The starting design is a minibinder of three helices, set against a DUF559 domain-containing protein from Deinococcus.

Target: MPGLSQAIQHAEAQEDIGSVLAAQLDAAGLRYIREHRFLPPRKWRLDYFFPERQLAVELEGINHRKRDRYGRDLEKYNAAATAGLTLLRFTAVQVHDETALREIAAFLEVQL

Starting design: MSKELKKKAQKLAKLIVDQYIDYYEQYYDDFAERFSFLKEEIMEESREFLEEFDLSEEEVKEIMKYARELLEEHEEELKQ

Predicted starting complex, target first:
Amino acid sequence: MPGLSQAIQHAEAQEDIGSVLAAQLDAAGLRYIREHRFLPPRKWRLDYFFPERQLAVELEGINHRKRDRYGRDLEKYNAAATAGLTLLRFTAVQVHDETALREIAAFLEVQL
Amino acid sequence: MSKELKKKAQKLAKLIVDQYIDYYEQYYDDFAERFSFLKEEIMEESREFLEEFDLSEEEVKEIMKYARELLEEHEEELKQ
Repeated sequence: MPGLSQAIQHAEAQEDIGSVLAAQLDAAGLRYIREHRFLPPRKWRLDYFFPERQLAVELEGINHRKRDRYGRDLEKYNAAATAGLTLLRFTAVQVHDETALREIAAFLEVQL
Repeated sequence: MSKELKKKAQKLAKLIVDQYIDYYEQYYDDFAERFSFLKEEIMEESREFLEEFDLSEEEVKEIMKYARELLEEHEEELKQ
């Protein structure tokens, strides 16, 4: 497979990962809020929020190299913790192999 | 570079840039004021992303050229 096609597929997979997880959660009957702003007036959005247990779920972005994200991500994640949220973070692989679904259900104390 | 390859390179540039814009917009209350600096951050991050793939120099050049065009267009939109 040409490298350009691989790069496109990778970038598209990151764009689609939220729809895949949403479908898994819907099929499992789990209720969630997408793109939840947990600390107005800050513009931060959580990919998924489960209010029953105050669970925040974040899906890892397109590029996770050390230099570009860790300090900014730490600020958001520390603010979530200070606001009383539990935070779980998952990769695209973990969404696709249903690890994310299983860990979310376990935290919510729901039998799959 | 063929017309098909150029179109794919531009598609990739848009996928990358759109995702980085969304990321930075939610972290900075003053996103529009910072955008001139964030453009250069996004360019560098895009190049780092591309290093993970087997791309020719010509492909990388086209992707980066189009990515900058998209960022400059977005900057003008923010001024309006």

The binder's first helix makes most of the contacts. Its Lys8, Leu12 and Leu15 lie along the target's N-terminal helix, its Gln19 and Tyr20 meet target Ile62, and its Tyr23 and Tyr27 reach target Arg72 and Asp73. From the second helix and the following loop, binder Phe49 and Phe53 rest on target His10. All structures here are computed rather than measured, and every outcome reflects how a structure prediction model rates the interface. Each variant is compared with the incumbent, the best design so far, and mutations are always in the binder.

The first variant changes glutamine 19 to isoleucine and tyrosine 20 to asparagine, and by the model it is about as likely to bind as the start. Ile19 gives up a hydrogen bond to the backbone of target Ala11 but adds packing on target Gln14 and Glu15. Asn20 leaves target Ile62 and hydrogen-bonds to target Asn63 and Arg69. The trades may cancel, and the start remains the incumbent.

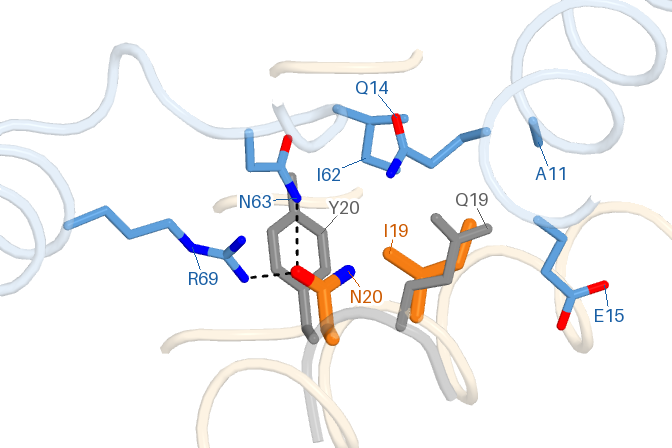
Glutamine 19 to isoleucine and tyrosine 20 to asparagine near target Ala11, Ile62 and Asn63, with old side chains gray, new ones orange and target residues blue. Each close-up shows one of several predicted models, with close polar atoms joined by dashes; only those that persist from model to model count as bonds in the text.

Mutating glutamine 26 to lysine and tyrosine 27 to aspartate makes the design more likely to bind, by the model. Lys26 forms a salt bridge with target Asp47 and pairs backbone to backbone with target Arg45. Asp27 sacrifices the ring's packing and lies near acidic target Glu58 and Asp73, but bridges to target Lys76. Nearby, binder Asp29 engages target Arg42. The new charge pairs plausibly outweigh the losses, and both mutations are carried forward.

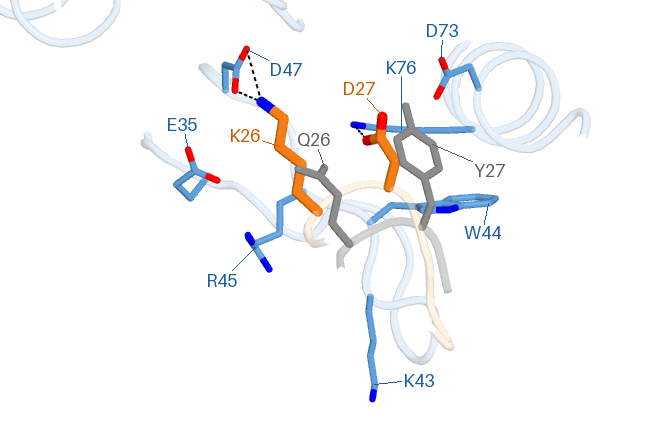
Glutamine 26 to lysine and tyrosine 27 to aspartate, with target Trp44, Arg45, Asp47 and Lys76.

With phenylalanine 37 to tyrosine and phenylalanine 49 to serine, both in the second helix, the model finds binding less likely. Tyr37 settles against target Tyr70, but the small Ser49 cannot replace a ring that covered target His10 and Ile62. That lost nonpolar contact is the likelier cause, though neither mutation is tried alone.

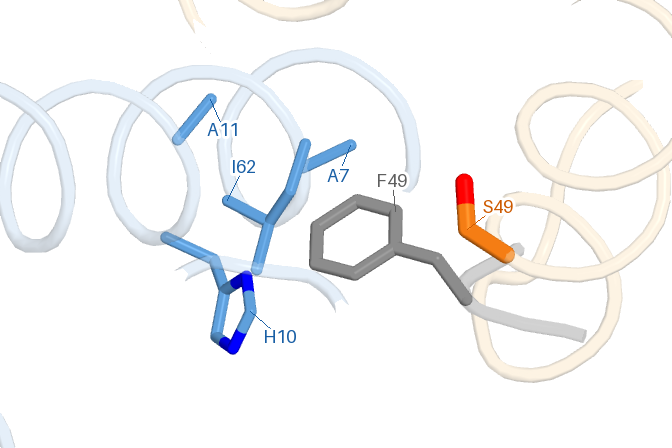
Phenylalanine 49 to serine, with target Ala7, His10, Ala11 and Ile62.

Aspartate 27 to serine leaves the predicted likelihood of binding about the same, and the incumbent stays. Serine loses the bridge to target Lys76 but also escapes target Glu58 and Asp73. Attraction and repulsion may roughly balance here, which hints that Lys26 mattered more in the earlier pair.

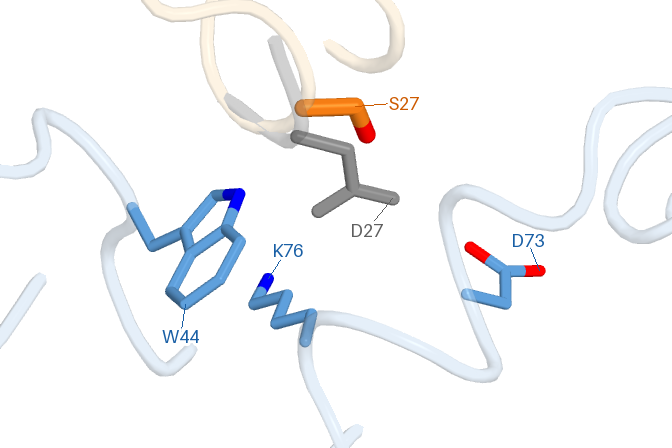
Aspartate 27 to serine, with target Trp44, Asp73 and Lys76.

A variant carrying leucine 12 to phenylalanine and isoleucine 63 to leucine is less likely to bind, by the model. Phe12 keeps the leucine's contacts with target Leu4, Ala7 and Ile8 and adds Ala11, while position 63, in the third helix, loses a faint touch on target Leu4. The ring may be too bulky between the helices, but the contacts do not settle the cause.

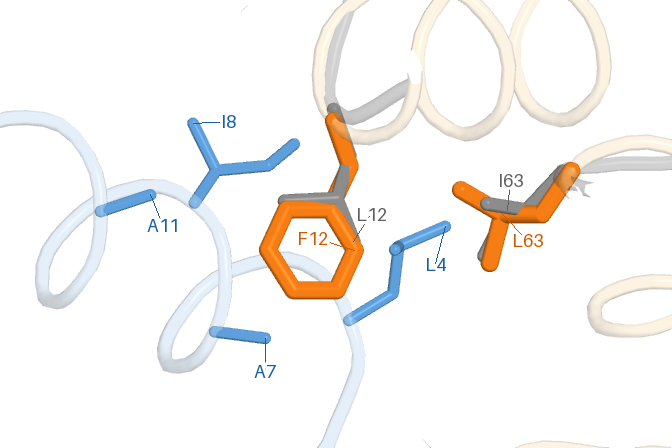
Leucine 12 to phenylalanine and isoleucine 63 to leucine, with target Leu4, Ala7, Ile8 and Ala11.

Tyrosine 23 to arginine gives a design that the model considers far more likely to bind. The tyrosine lay on target Asn63 and hydrogen-bonded to target Asp73. Arginine instead forms salt bridges with target Asp47 and Glu58 and a hydrogen bond to the backbone of target Leu59. A long, positive side chain appears to suit this acidic cluster, despite target Lys76 nearby. This variant becomes the incumbent.

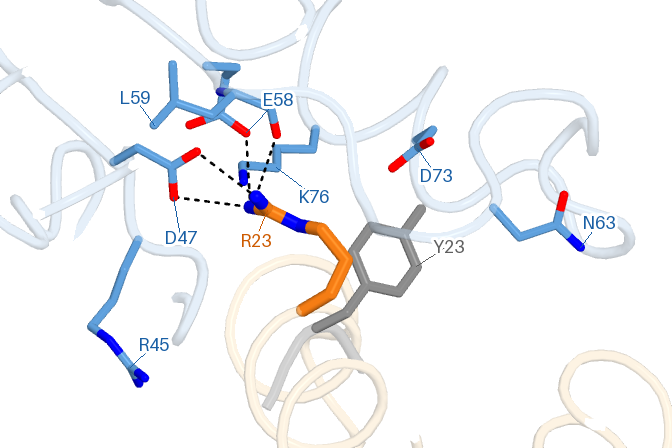
Tyrosine 23 to arginine, with target Asp47, Glu58, Leu59 and Lys76.

Next come aspartate 29 to glutamate and aspartate 54 to threonine, both in loops, and the modelled chance of binding falls. Glu29 keeps the bridge to target Arg42, but shifts from target Trp44 to Lys43 and approaches the like charge of target Glu75. Position 54 only grazes the target either way, so the longer acid is the more plausible cause.

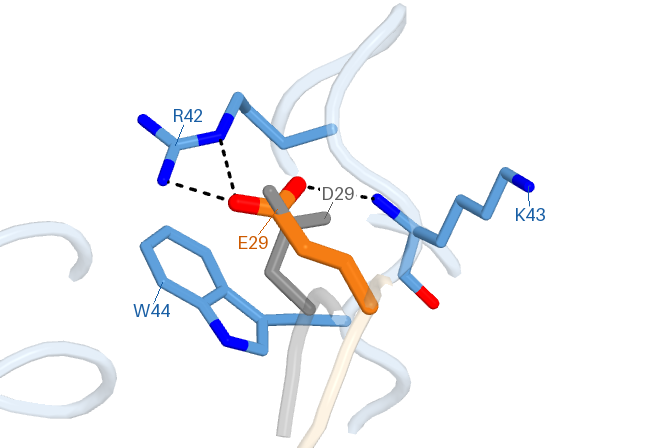
Aspartate 29 to glutamate, with target Arg42, Lys43 and Trp44.

Combining tyrosine 20 to leucine with glutamate 45 to aspartate makes binding more likely, according to the model. Leu20 packs on target Asn63 as well as Ile62, and binder Ile16 joins it on Ile62. In the second helix, Asp45 keeps the hydrogen bond to target Asn63 and adds salt bridges with target Lys66 and Arg69. Smaller side chains may let this loop nestle closer. Either mutation could be responsible, and both enter the incumbent.

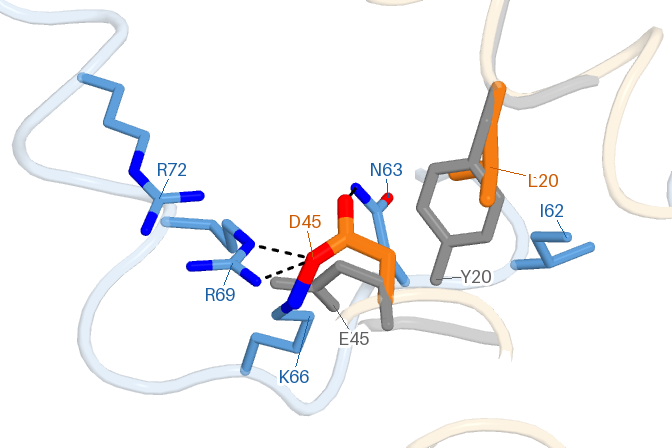
Tyrosine 20 to leucine and glutamate 45 to aspartate, with target Ile62, Asn63, Lys66 and Arg69.

The variant with glutamine 19 to asparagine and lysine 26 to glutamate is far less likely to bind, by the model. The shorter Asn19 retains target Ile62 but no longer reaches Ala11, Gln14 or Glu15. Glu26 exchanges the lysine's bridges to target Glu35 and Asp47 for a bridge to target Lys76, and binder Arg23 loses its bridges too. The charge reversal seems to unsettle the whole cluster, although Asn19 may contribute.

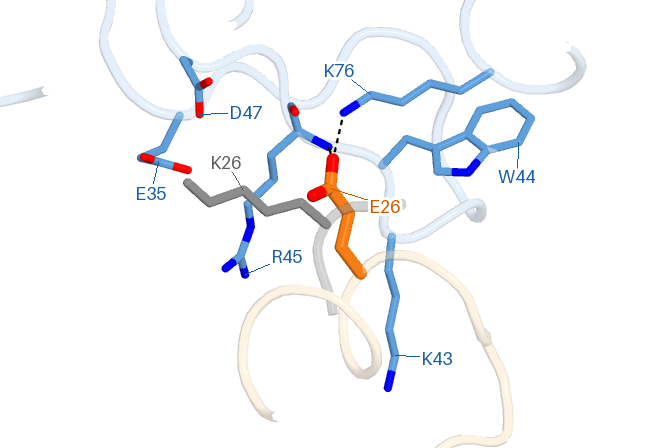
Lysine 26 to glutamate, with target Glu35, Arg45, Asp47 and Lys76.

When glutamate 25 to glutamine accompanies lysine 26 to glutamine, the design is predicted to be less likely to bind. Gln25 loses a salt bridge to target Arg45. Gln26 preserves the backbone pairing with that arginine but not the bridges to target Glu35 and Asp47, suggesting that neutral amides cannot stand in for this pair of charges.

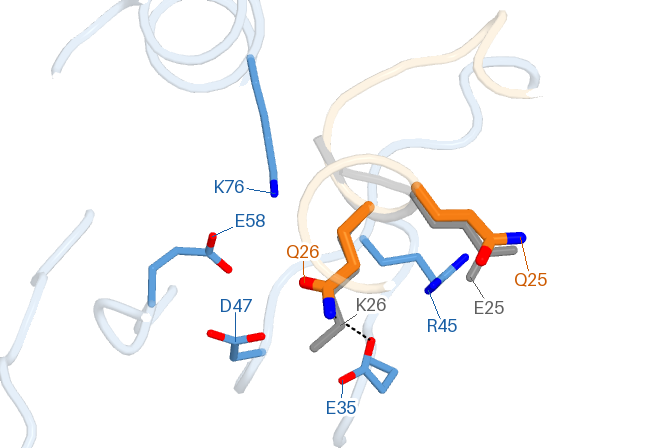
Glutamate 25 to glutamine and lysine 26 to glutamine, with target Glu35, Arg45 and Asp47.

Lysine 8 to asparagine, together with aspartate 29 to tyrosine, lowers the computed likelihood of binding. Asn8 still touches target Leu4 and Ile8. Tyr29 lies against target Arg42, Trp44 and Glu75, but the salt bridge to Arg42 and the hydrogen bond to the backbone of target Lys43 are gone. A short acid probably fits this basic loop better, though the mutations are not separated.

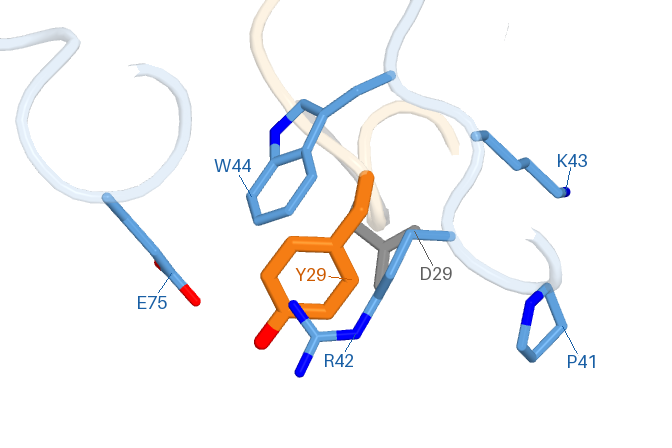
Aspartate 29 to tyrosine, with target Arg42, Lys43, Trp44 and Glu75.

For leucine 12 to tyrosine plus leucine 20 to phenylalanine, the model rates binding as far less likely. Tyr12 adds contact with target Ala11 and Phe20 keeps the leucine's partners, while binder Tyr24 loses target Arg72 and binder Phe53 loses target Gln6. These modest changes hardly explain so large a drop. Crowding is possible, since both rings tried at position 12 appear in poorer variants.

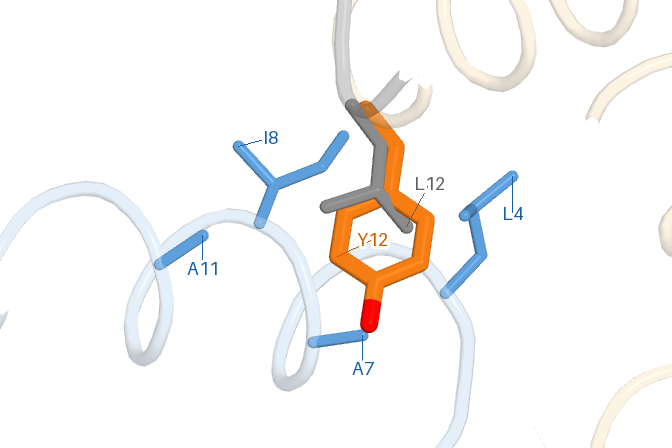
Leucine 12 to tyrosine, with target Leu4, Ala7, Ile8 and Ala11.

After leucine 15 to valine, the design is about as likely to bind as before, by the model. Valine still packs on target Ala11 and Glu12, so a smaller aliphatic side chain seems sufficient. The incumbent keeps its leucine.

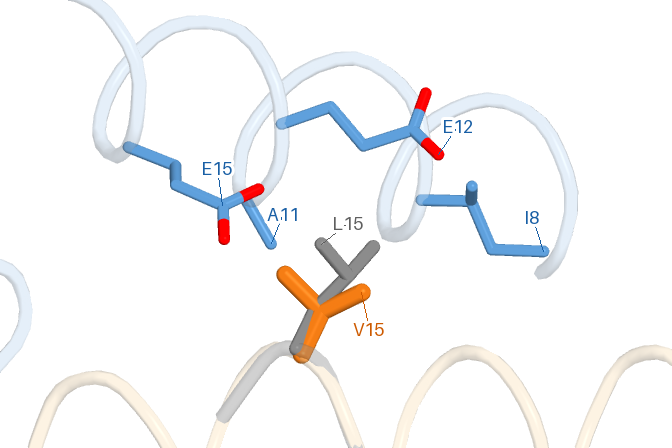
Leucine 15 to valine, with target Ile8, Ala11, Glu12 and Glu15.

Lysine 26 to aspartate, on its own, makes binding far less likely in the model. Asp26 keeps the backbone pairing and bridges to target Arg45, which binder Glu25 releases, but it puts a negative charge beside target Glu35 and Asp47. With the glutamate and glutamine variants, this argues that position 26 needs its positive charge.

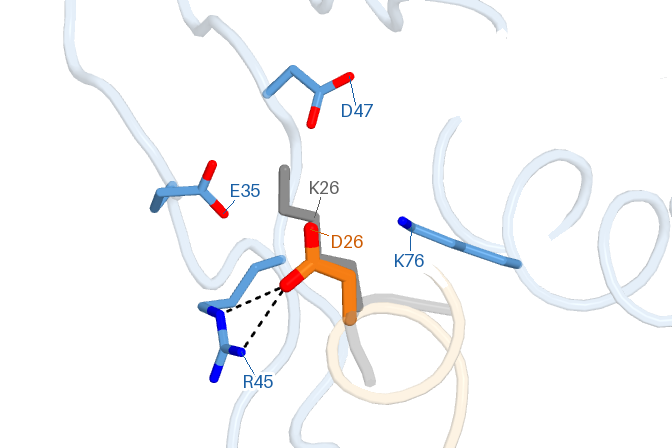
Lysine 26 to aspartate, with target Glu35, Arg45, Asp47 and Lys76.

Glutamate 59 to asparagine, in the third helix, leaves the design neither more nor less likely to bind, by the model, and is not kept. Packing on target Leu4 fades, and binder Asp45 loses its bridge to target Lys66. Neither contact appears essential.

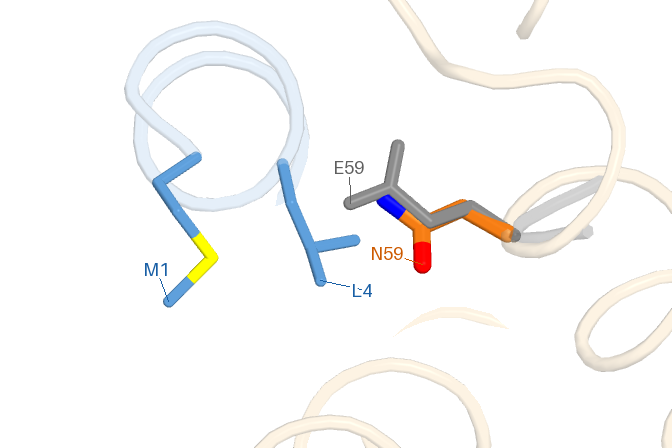
Glutamate 59 to asparagine, with target Met1 and Leu4.

Pairing aspartate 27 to glutamate with aspartate 45 to glutamate yields a variant predicted to be far less likely to bind. Glu27 loses target Lys76 and Trp44 yet stays near the like charge of target Asp73. Glu45 loses the bridges to target Lys66 and Arg69, and binder Arg23 parts from target Asp47 and Glu58. Since serine is tolerated at 27, the damage may come from longer acids displacing their neighbours, though neither is isolated.

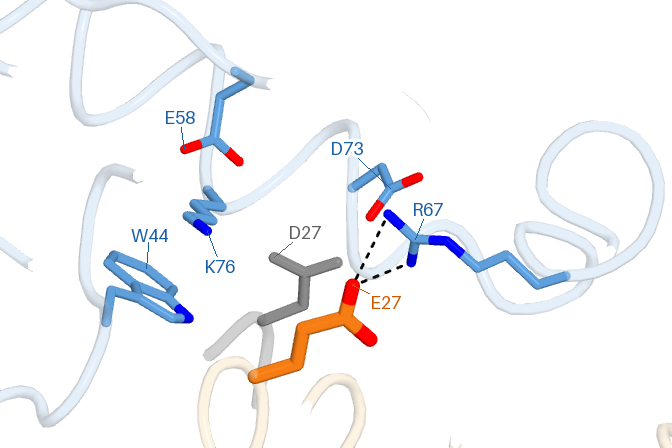
Aspartate 27 to glutamate, with target Trp44, Glu58, Asp73 and Lys76.

Glutamate 44 to methionine with glutamate 59 to methionine leaves the modelled chance of binding essentially unchanged. Met44, in the second helix, gains packing on target Arg69, and Met59 rests on target Leu4 as the glutamate did. Extra nonpolar surface at these edges seems to add little, and the incumbent stands.

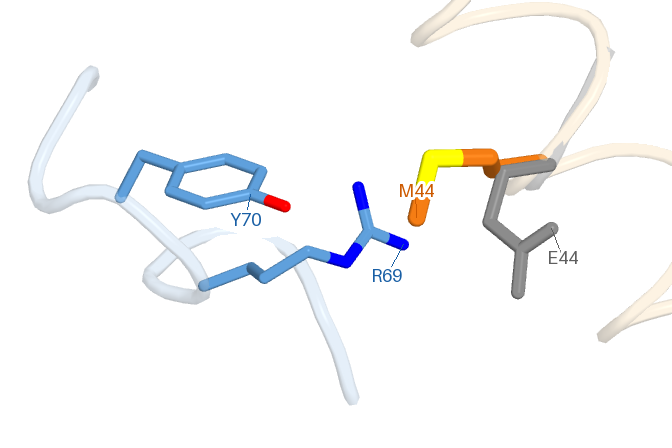
Glutamate 44 to methionine, with target Arg69 and Tyr70.

The model sees aspartate 54 to asparagine as about equally likely to bind, so it is not adopted. Both side chains only brush target Gly3, and the charge has no evident partner to lose.

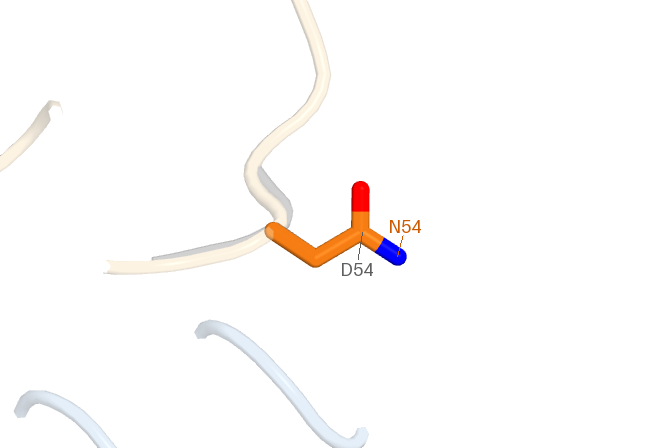
Aspartate 54 to asparagine, with no target residue close enough to be drawn.

With glutamate 25 to arginine and aspartate 54 to glutamate, binding is about as likely as for the incumbent, by the model. Arg25 replaces a salt bridge to target Arg45 with a like-charge approach, while Glu54 stays peripheral. That bridge thus seems dispensable, which points to position 26 as the source of the earlier loss with paired glutamines.

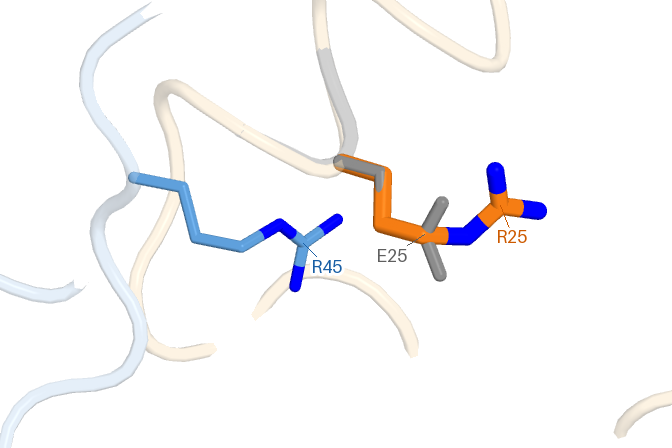
Glutamate 25 to arginine, with target Arg45.

The best design overall is the remaining incumbent, carrying tyrosine 20 to leucine, tyrosine 23 to arginine, glutamine 26 to lysine, tyrosine 27 to aspartate and glutamate 45 to aspartate. The model is confident in its interface and rates it far more likely to bind than the start.

Final design: MSKELKKKAQKLAKLIVDQLIDRYEKDYDDFAERFSFLKEEIMEDSREFLEEFDLSEEEVKEIMKYARELLEEHEEELKQ

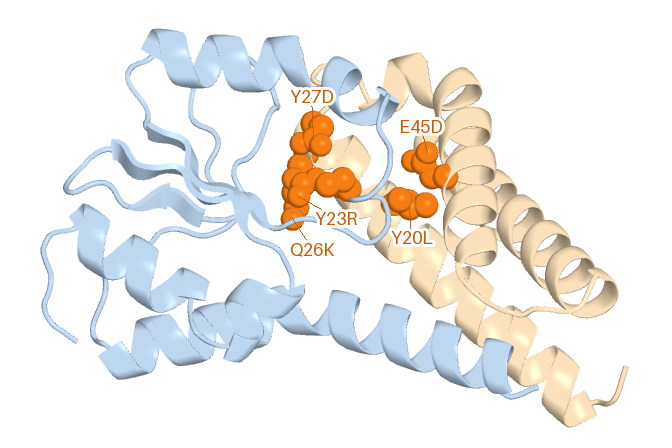
The whole final complex, with the target pale blue, the binder pale orange and side chains that differ from the start as orange spheres.

Above all, the predictions favor long, positive side chains facing the target's acidic cluster: binder Arg23 against target Asp47 and Glu58, and binder Lys26 against target Glu35 and Asp47. With less certainty, because the evidence comes from paired mutations, they favor short acids at the basic loops, with binder Asp29 at target Arg42 and binder Asp45 at target Lys66 and Arg69. The same caution applies to the nonpolar contacts, where they favor binder Leu12 on the target's N-terminal helix, and binder Leu20 and Phe49 around target Ile62.

The predictions argue most clearly against an acid at binder position 26. They also discourage rings at 12, a small polar residue at 49, and lengthening the aspartates at 27, 29 and 45. Binder positions 15, 25, 44, 54 and 59 look more forgiving, and 27 accepts serine.